# Reading a Protein Interface Swap by Swap: A Minibinder for a Listeria DUF4240 Protein

## The target and the starting design

The target is a DUF4240 domain-containing protein from Listeria. The binder is a 92-residue minibinder built from three helices. Every structure and every change in binding described here was computed, not measured.

Target sequence: MINLEWKELDQLEIEEKVQEVLDYSYNTWMSDKKNIRYFVRAFYIKWDMIAYMYGMEENETEDDKLKSMFDFGISELRNITEVDWIMGYCMLINPIFFEENDNYLELEEKGQEMLRNVAINNPDDVFLTSFGIPEKDYLKWKRANREQLIQYGEDNFNFDSEFSRYFKHIINCRADEEVEKESFLKKIVRKWKQR

Starting binder sequence: MSLFLNPDNPDKETLIRAAKNLKKFANYLAALVSLGSISENAFEYKVLYRKRMIEFLREQAKKVGSEEADKILDEVEEIIVGAVEEYLKLKE

Co-folded model of the target and the binder:
């Protein structure tokens, strides 16, 4: 995976300048639309920061900007690993921002397909490959790749931004499953019921 | 300025609306489980992200003192726990 660190954006986030984070990342991408780091970082942060406000009038402009980035990514940035990864990931998690004519489930399945293709096309990338492991092989694959996944997070998601902390965290959560003899999903249920 | 564009000064009403949106997303997750088409890998990512959203909104609810938001987030957690339990049963 390419280097996704963007120090100027990361500094705005550190200073808690949320609107400037959204404006700077989008406007910088708009000035250089083929820049993969700018696209990936701006797409994710906009999707993440406005997810809670879906359908609210206060965020209609940001919703439109995210949809514009999605359309550009689909049409102009096809088959670029990092673009297909971040767009497929966001579609898989929650495609509601990209929905047209009640096609939520279709978009979600398209996101899964994009991630599967990223995995197939990047067999030497342990994180991206994780999205394409057949269901029957998944637990065995995680055991075999635990240490490589942890190292991947340390190598690729080690800069001072929520983007980096989030992806490092999910990688580490996934890698720890072998050590705790309890599946990730069972652990989530147990811990939430104990609160 | 919206709650999520300025997290240091959250508005109670906007927070409640955001918690209701997260409940809608949790219901979508539960519906997907009933359709039976989700790989375990994909389902884990969906659960983890929604858990992160809950943690963020809980932090905001504490800052503004919103008992109503906390109650909605309790409901969201129940929906997600139920979805995970159903998913695990279908995998057996």
């Amino acid at each position: 995976m390419i280097n996704l660190e963007w120090k100027e954006l990361d500094q705005l986030e550190i200073e808690e300048k949320v609107q400037e984070v959204l404006d700077y990342s989008y406007n910088t991408w708009m000035s250089d639309k083929k820049n993969i780091r700018y696209f990936v970082r701006a797409f994710y942060i906009k999707w993440d920061m406005i997810a809670y406000m879906y359908g609210m009038e206060e965020n209609e402009t940001e919703d439109d900007k995210l949809k514009s980035m999605f359309d550009f990514g689909i049409s102009e940035l096809r088959n670029i690993t990092e673009v297909d990864w971040i767009m497929g990931y966001c579609m898989l998690i929650n495609p509601i921002f990209f929905e047209e004519n009640d096609n939520y489930l279709e978009l979600e399945e398209k996101g899964q397909e994009m991630l599967r293709n990223v995995a197939i096309n990047n067999p030497d990338d342990v994180f991206l490959t994780s999205f394409g492991i057949p269901e029957k092989d998944y637990l065995k694959w995680k055991r075999a790749n635990r240490e490589q996944l942890i190292q991947y997070g340390e190598d690729n998601f080690n800069f001072d931004s929520e983007f980096s902390r989030y992806f490092k965290h999910i990688i580490n959560c996934r890698a720890d499953e072998e050590v705790e003899k309890e599946s990730f999903l069972k652990k989530i249920v147990r811990k939430w019921k104990q609160r | 300025m919206s709650l999520f564009l300025n997290p240091d000064n959250p508005d109670k009403e906007t927070l409640i609306r955001a918690a209701k949106n997260l409940k809608k997303f949790a219901n979508y997750l539960a519906a997907l489980v009933s359709l039976g088409s989700i790989s375990e890998n994909a389902f884990e990512y969906k659960v983890l992200y929604r858990k992160r959203m809950i943690e963020f909104l809980r932090e905001q609810a504490k800052k503004v003192g919103s008992e109503e938001a906390d109650k909605i987030l309790d409901e969201v957690e129940e929906i997600i726990v139920g979805a995970v339990e159903e998913y695990l049963k279908l995998k057996e």

## The site

The target's surface here is mostly helical, and it mixes greasy and charged patches. One greasy region contains Y52 and M53, with I93 and I96 nearby. Another contains I170, F184, L185, V189 and W192. Polar and charged residues sit among them, including D48, E108, E135, Y138, K142 and R174.

The binder's helix 2 runs through the middle of the interface. Its Y45 packs on the target's Y89, F131, I170 and R174, while its E44 forms salt bridges with the target's K142 and R174. Helix 1 and the loop before it face the target's Y52 region, and helix 3 lies near the target's L185, V189 and W192.

## Step 1: E85Q

E85 sits on the binder's helix 3, where it packed on the target's V189 and formed a salt bridge with the target's K193. The swap to glutamine kept the length of the side chain but removed its charge.

E85Q is predicted to leave binding about the same, so the starting design remained the best so far. Q85 still packed on V189, but the salt bridge was gone. The likely reading is that this one charge pair adds little to predicted binding.

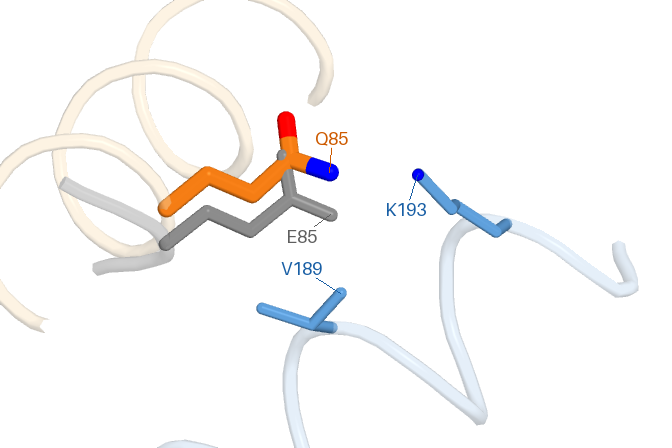
E85Q, with the old side chain in gray, the new one in orange and the target's V189 and K193 in blue. Only one of the repeated predictions is pictured each time, with dashes for its possible hydrogen bonds; the text goes by what most predictions agree on, which may be fewer bonds.

## Step 2: S39T + L48I

S39 lies in the loop before helix 2 and only grazed the target's E135. L48, on helix 2, packed on the target's I170 and F184. Both swaps were modest: threonine adds a methyl group to serine, and isoleucine is a leucine with its branch moved.

Together they are predicted to improve binding, and both were carried forward. T39 now packed on the target's L92, E108 and Q112 and hydrogen-bonded to E108. I48 kept its two neighbors and added C173. Fuller contact at both positions probably helped, though the pair doesn't show how much each swap contributed.

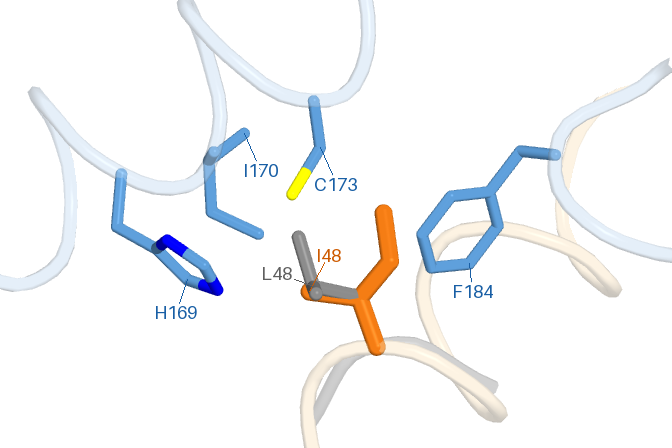
L48I beside the target's H169, I170, C173 and F184.

## Step 3: F4L + F43P

In the best design so far, F4 in the binder's first loop packed on the target's M49, Y52 and M53. F43, on helix 2, packed on the target's L185. Each swap replaced an aromatic ring with something smaller.

The pair is predicted to impair binding, and neither swap was kept. L4 held on to M53 alone, and P43 hardly met L185. The lost ring contacts are a likely cause, and proline may also have disturbed helix 2, since it fits poorly inside helices. The two effects can't be separated here.

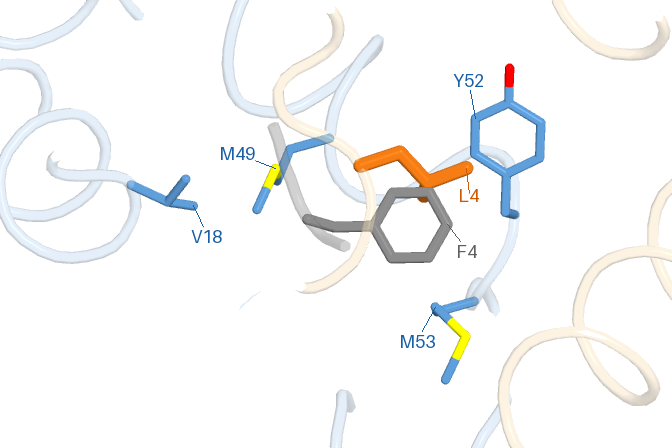
F4L beside the target's V18, M49, Y52 and M53.

## Step 4: M1R

M1, at the start of the binder, made only slight contact with the target's E162. Arginine brought a long, positively charged side chain to this end.

Predicted binding is essentially unchanged by M1R, and the best design so far stayed in place. R1 settled against the target's E58, a residue of opposite charge. A contact at the chain's end may simply count for little.

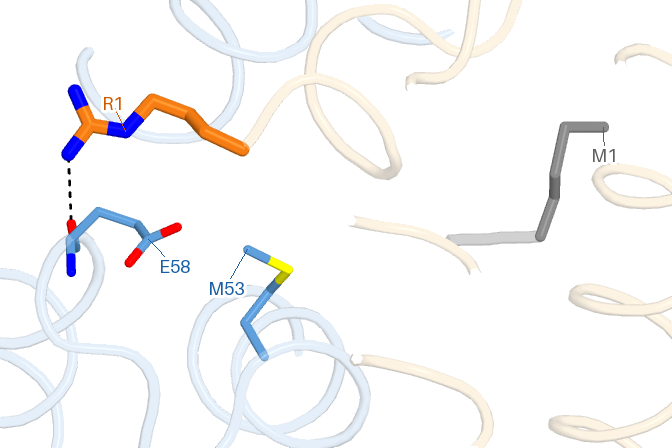
M1R beside the target's M53 and E58, with the old binder laid onto the new pose.

## Step 5: N21Q + T39P

N21, on helix 1, used its side chain to hydrogen-bond to the backbone of the target's A51 and Y52. T39 packed on the target's L92, E108 and Q112 and hydrogen-bonded to E108. Glutamine is one carbon longer than asparagine, and proline has no hydroxyl group.

The two swaps together are predicted to make no real difference to binding, so they were set aside. Q21 packed on Y52 and Y54 and hydrogen-bonded to the backbone of Y54 instead. P39 kept its three packing neighbors but lost the hydrogen bond. The contacts that remained may have made up for those that changed.

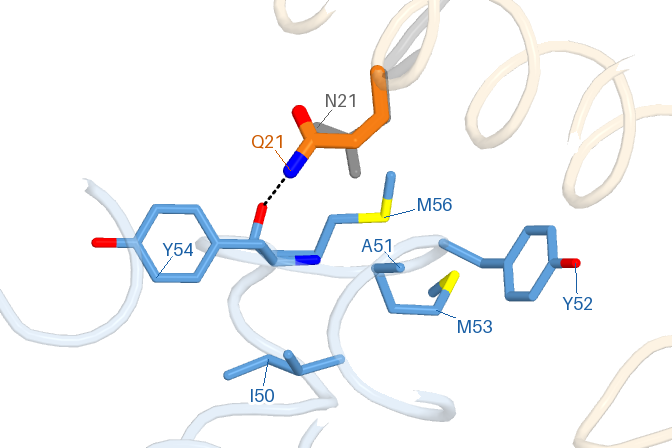
N21Q beside the target's I50, A51, Y52, M53, Y54 and M56.

## Step 6: I48E + Y49R

These neighbors sit on helix 2. I48 packed on the target's I170, C173 and F184. Y49 packed on the target's W47, A51, I93 and Y166 and hydrogen-bonded to D48. Both swaps put a charge where there had been none.

The pair is predicted to impair binding strongly, and the best design so far was unchanged. E48 found a hydrogen bond to the target's H169, and R49 a salt bridge with D48, so new polar contacts did form. The likely problem is the cost of placing charge among greasy neighbors, though the blame can't be divided between the two.

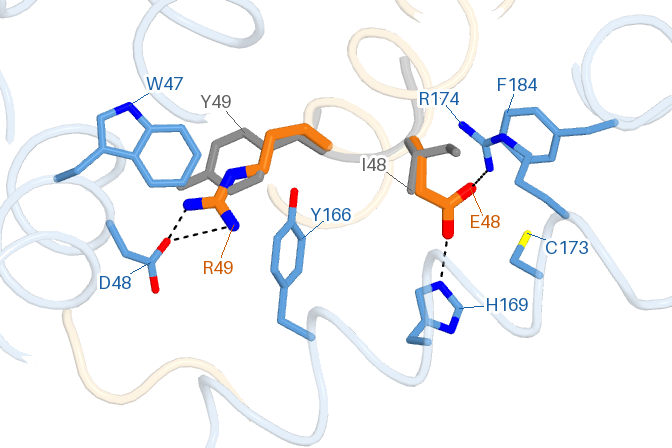
Y49R and I48E beside the target's W47, D48, Y166, H169, C173, R174 and F184.

## Step 7: N21F

N21 was swapped again, this time alone and for a bulky aromatic. As before, the asparagine hydrogen-bonded to the backbone of the target's A51 and Y52.

N21F is predicted to impair binding by a wide margin, and N21 stayed. F21 packed on the target's Y54 and I96, but phenylalanine can't form side-chain hydrogen bonds, so those to the backbone were lost. The salt bridge between the binder's R17 and the target's E58 also disappeared. The larger ring probably fits poorly where a small polar group had been.

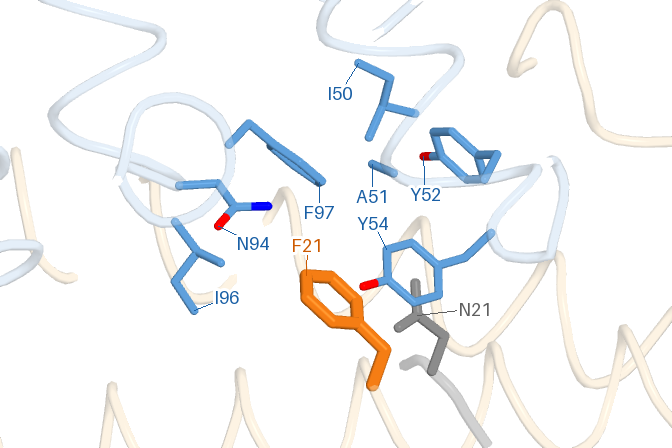
N21F beside the target's I50, A51, Y52, Y54, N94, I96 and F97.

## Step 8: R50Y

R50, on helix 2, lay at the edge of the target's I93 and N94 and made little contact with either. Tyrosine replaced its positive charge with an aromatic ring.

This single swap is predicted to improve binding, and Y50 was carried forward. Yet Y50 touched I93 and N94 as lightly as R50 had. Elsewhere, the binder's S2 gained a hydrogen bond to the target's D48, and F4 gained packing on V18 and L22. The local contacts don't explain the gain.

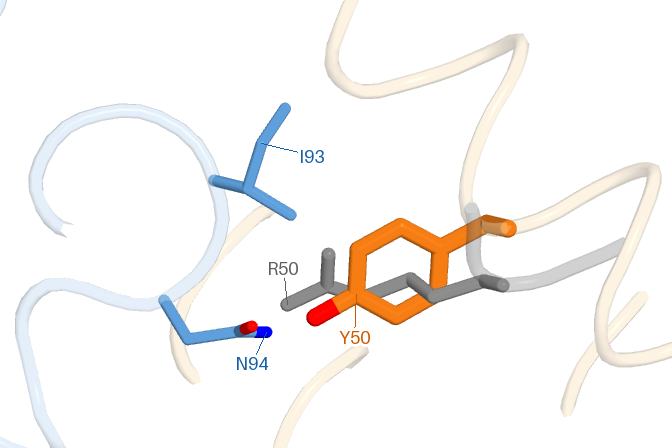
R50Y beside the target's I93 and N94.

## Step 9: T14S + N21Q

Both residues are on helix 1. T14 had no lasting contact with the target, while N21 hydrogen-bonded to the backbone of the target's Y52. Serine is slightly smaller than threonine, and glutamine slightly longer than asparagine.

Together the swaps are predicted to impair binding strongly, and the best design so far held. S14 only brushed the target's E58. Q21 packed on M56 but no longer formed the backbone hydrogen bond, and S2 lost its bond to D48. Those losses may account for the drop, but the pair leaves each swap's share open.

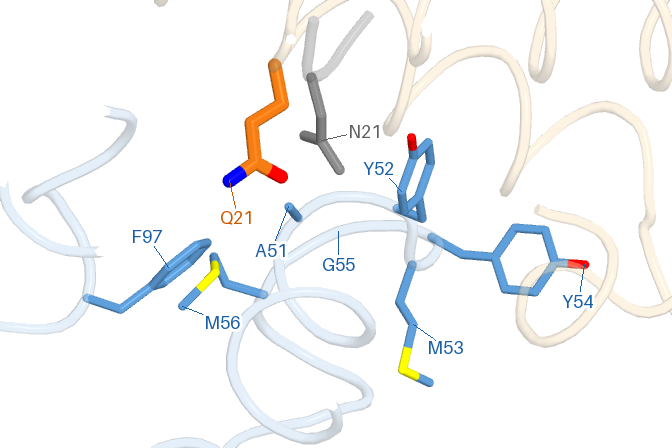
N21Q beside the target's A51, Y52, M53, Y54, G55, M56 and F97.

## Step 10: Y28H + N41L

Y28, on helix 1, packed on the target's I96 and Y104. N41, on helix 2, hydrogen-bonded to the backbone of the target's S130 and to R174, and packed on I133 and Y138. Histidine is a smaller ring, and leucine is wholly greasy.

The pair is predicted to make binding much worse, and neither swap was kept. H28 held Y104 but lost I96. L41 packed on F131 and, unable to hydrogen-bond through its side chain, gave up both polar contacts. Either change could have contributed.

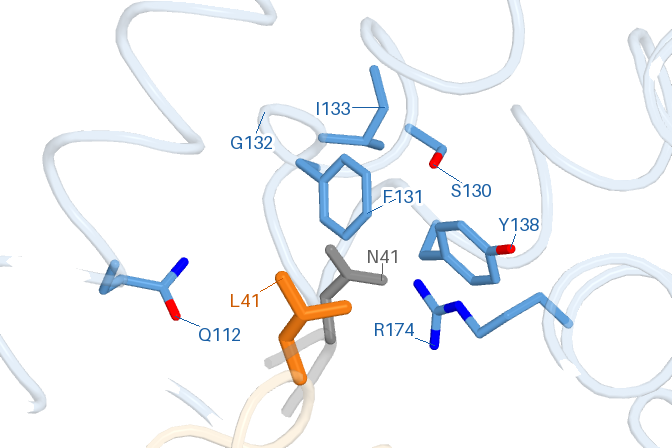
N41L beside the target's Q112, S130, F131, G132, I133, Y138 and R174.

## Step 11: N41L

Here the leucine at position 41 was tried alone, replacing the same asparagine with its hydrogen bonds to the S130 backbone and to R174.

N41L by itself is predicted to impair binding severely, so N41 remained. L41 made only glancing contact with the target's F131, E135 and R174. Leucine's lack of polar groups is the likely reason: it can't replace the lost hydrogen bonds.

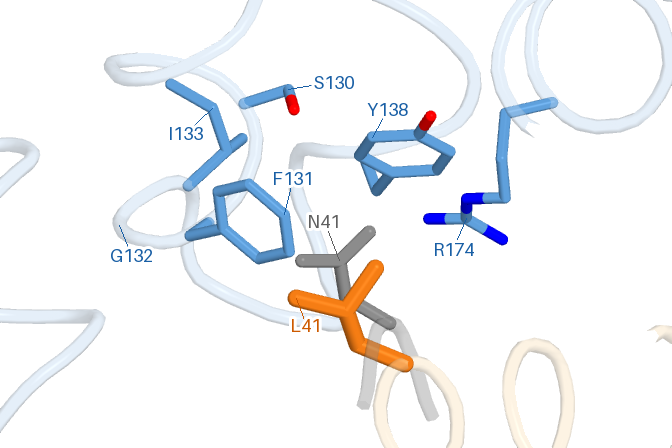
N41L beside the target's S130, F131, G132, I133, Y138 and R174.

## Step 12: S37R + M53V

S37, in the loop before helix 2, had no lasting contact with the target. M53, on helix 2, packed on the target's Y52. One swap added a long charged side chain, and the other shortened a greasy one.

The combination is predicted to impair binding greatly, and the best design so far was retained. R37 formed a salt bridge with the target's E109, and V53 still packed on Y52, so the contacts at these two positions don't explain the result. Valine's smaller size may matter, but that remains a guess.

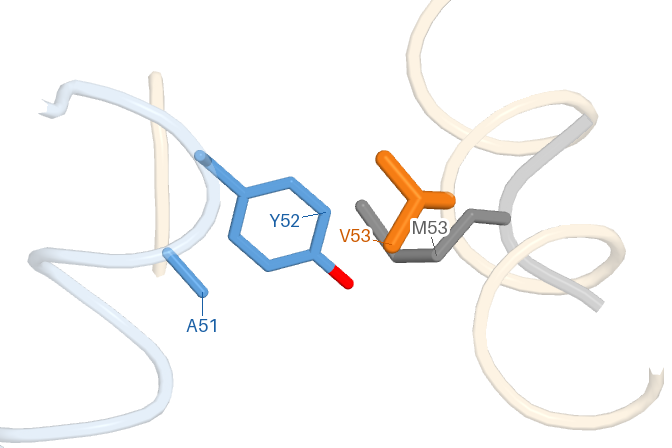
M53V beside the target's A51 and Y52.

## Step 13: E40R + A42T

Both residues are on helix 2. E40 hydrogen-bonded through its backbone to the target's E135, although their like charges lay close, and packed on Y138 and L185. A42 packed on the target's L92 and Q112. Arginine reversed one charge, and threonine added a little bulk and a hydroxyl.

Predicted binding falls sharply with this pair, and neither swap was carried forward. R40 kept the earlier contacts and added a salt bridge with the target's E177. T42 kept L92 and hydrogen-bonded to Q112. These local contacts look favorable, so they don't explain the loss.

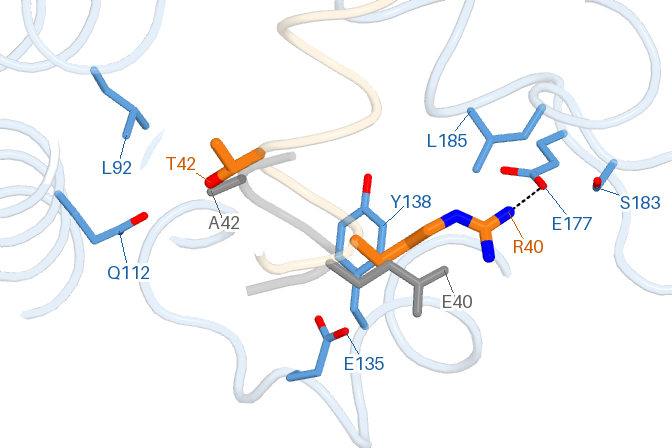
E40R and A42T beside the target's L92, Q112, E135, Y138, E177, S183 and L185.

## Step 14: F4Y + E77D

F4 packed on the target's V18, L22, D48, M49 and Y52. E77, on helix 3, formed a salt bridge with the target's R195. Tyrosine adds a hydroxyl to phenylalanine's ring, and aspartate is one carbon shorter than glutamate.

The two swaps are predicted to impair binding strongly, leaving F4 and E77 in place. Y4 kept only D48 and Y52, and D77 packed on W192 without the salt bridge. The added hydroxyl may suit the greasy neighbors poorly, and the shorter acid may not reach R195, but the pair doesn't separate these effects.

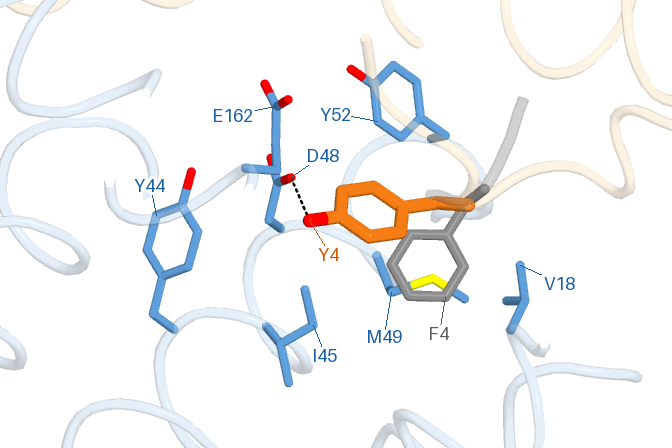
F4Y beside the target's V18, Y44, I45, D48, M49, Y52 and E162.

## Step 15: N9G + Y45D

N9, in the first loop, had no lasting contact with the target. Y45, on helix 2, hydrogen-bonded to the target's S130 and R174 and packed on both, as well as on F131 and I170. Aspartate exchanged its ring for a small negative charge.

Together the swaps are predicted to impair binding, and the best design so far stood. G9 made no lasting contact either. D45 formed a salt bridge with R174 and packed on Y89 and I170, but lost S130 and F131. The new charge pair probably didn't repay the loss of the ring, though N9G was not tested separately.

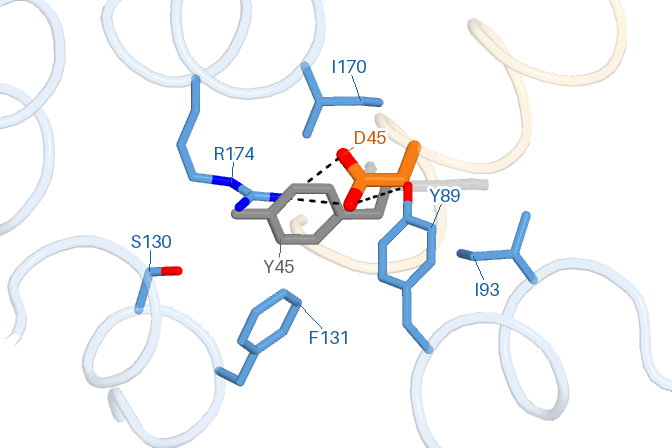
Y45D beside the target's Y89, I93, S130, F131, I170 and R174.

## Step 16: N21Q + E77Q

N21 again hydrogen-bonded to the backbone of the target's Y52, and E77 formed its salt bridge with R195. Both became glutamine: one side chain grew longer, and the other lost its charge.

This pair is predicted to impair binding by a large margin, and it was not kept. Q21 had only weak contact with A51 and Y54, and Q77 packed on W192. Uncharged glutamine can't form a salt bridge, so a polar contact was lost at each position, which probably contributed.

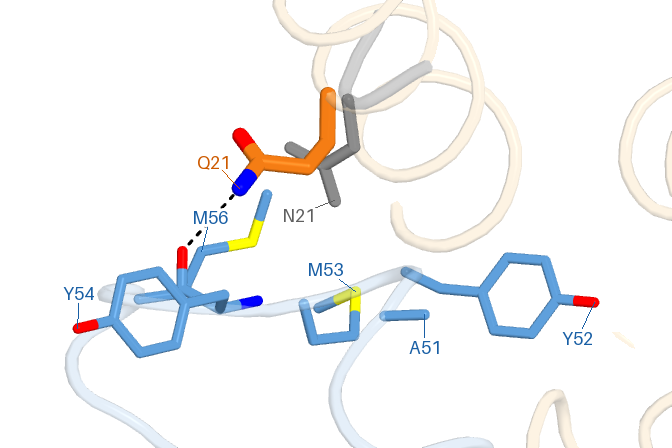
N21Q beside the target's A51, Y52, M53, Y54 and M56.

## Step 17: N21Q + L88I

L88, on helix 3, packed on the target's L185 and K186. It was swapped for isoleucine alongside the same N21Q change, which again put the hydrogen bond to the Y52 backbone at stake.

The pair is predicted to make binding far worse, and the best design so far was unchanged. I88 kept both of its neighbors, while Q21 barely met the target's G55. The lost hydrogen bond at position 21 is the clearer local difference, but L88I can't be ruled out as a cause.

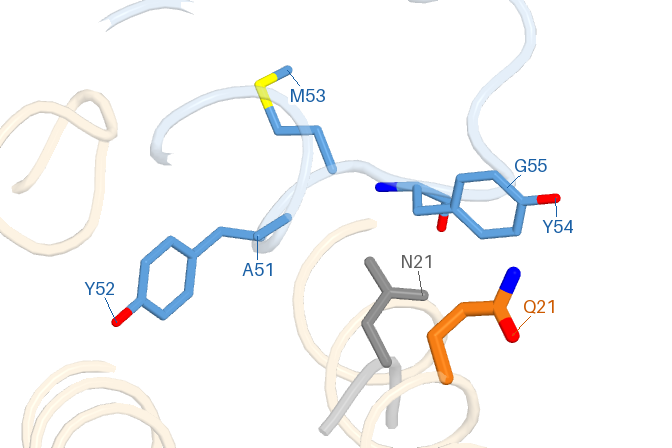
N21Q beside the target's A51, Y52, M53, Y54 and G55.

## The final design

The best design overall is the one reached at step 8. It carries S39T, L48I and R50Y, and its predicted binding is far better than that of the starting design.

Final binder sequence: MSLFLNPDNPDKETLIRAAKNLKKFANYLAALVSLGSITENAFEYKVIYYKRMIEFLREQAKKVGSEEADKILDEVEEIIVGAVEEYLKLKE

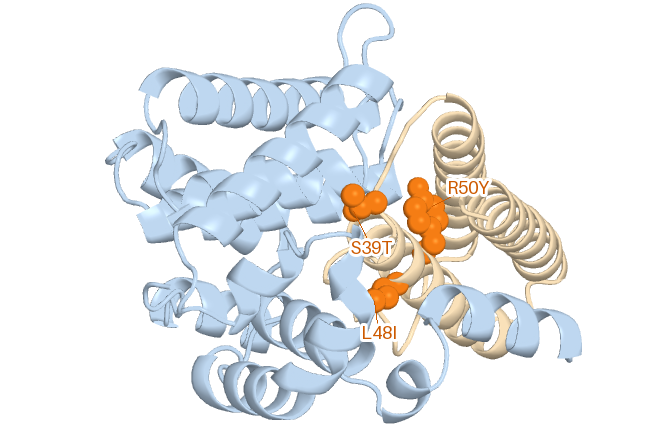
The whole final complex, with the target in pale blue, the binder in pale orange and the side chains that differ from the start as orange spheres.

## What this target wants from a binder

The predictions favor a binder whose helix 2 carries a mixed surface. Position 41 gives the clearest lesson: it favors a polar asparagine that can hydrogen-bond to the target's S130 backbone and R174, and leucine did badly there even alone. Position 45 appears to favor an aromatic ring that can also hydrogen-bond. Position 48 seems to want a branched greasy side chain against the target's I170, C173 and F184, and charge at 48 and 49 together is best avoided. Position 50 favors tyrosine over arginine, for reasons the contacts don't show.

On helix 1, position 21 favors a small polar side chain facing the target's Y52 backbone. Phenylalanine did badly there alone. Glutamine was harmless in one pairing, before R50Y was present, and accompanied large losses in three later ones, so it is a risk, not a proven fault. In the first loop, phenylalanine at position 4 looks like the best match for the greasy surface around the target's Y52, since both replacements came with losses, each alongside another swap.

On helix 3, glutamate at position 77 is worth keeping for its salt bridge with the target's R195, although its replacements were only tried in pairs. The salt bridge from position 85 to K193 seems dispensable by comparison. The broader lesson is to match greasy with greasy, keep the polar contacts that sit among them, and not assume that a new salt bridge will pay for a lost fit.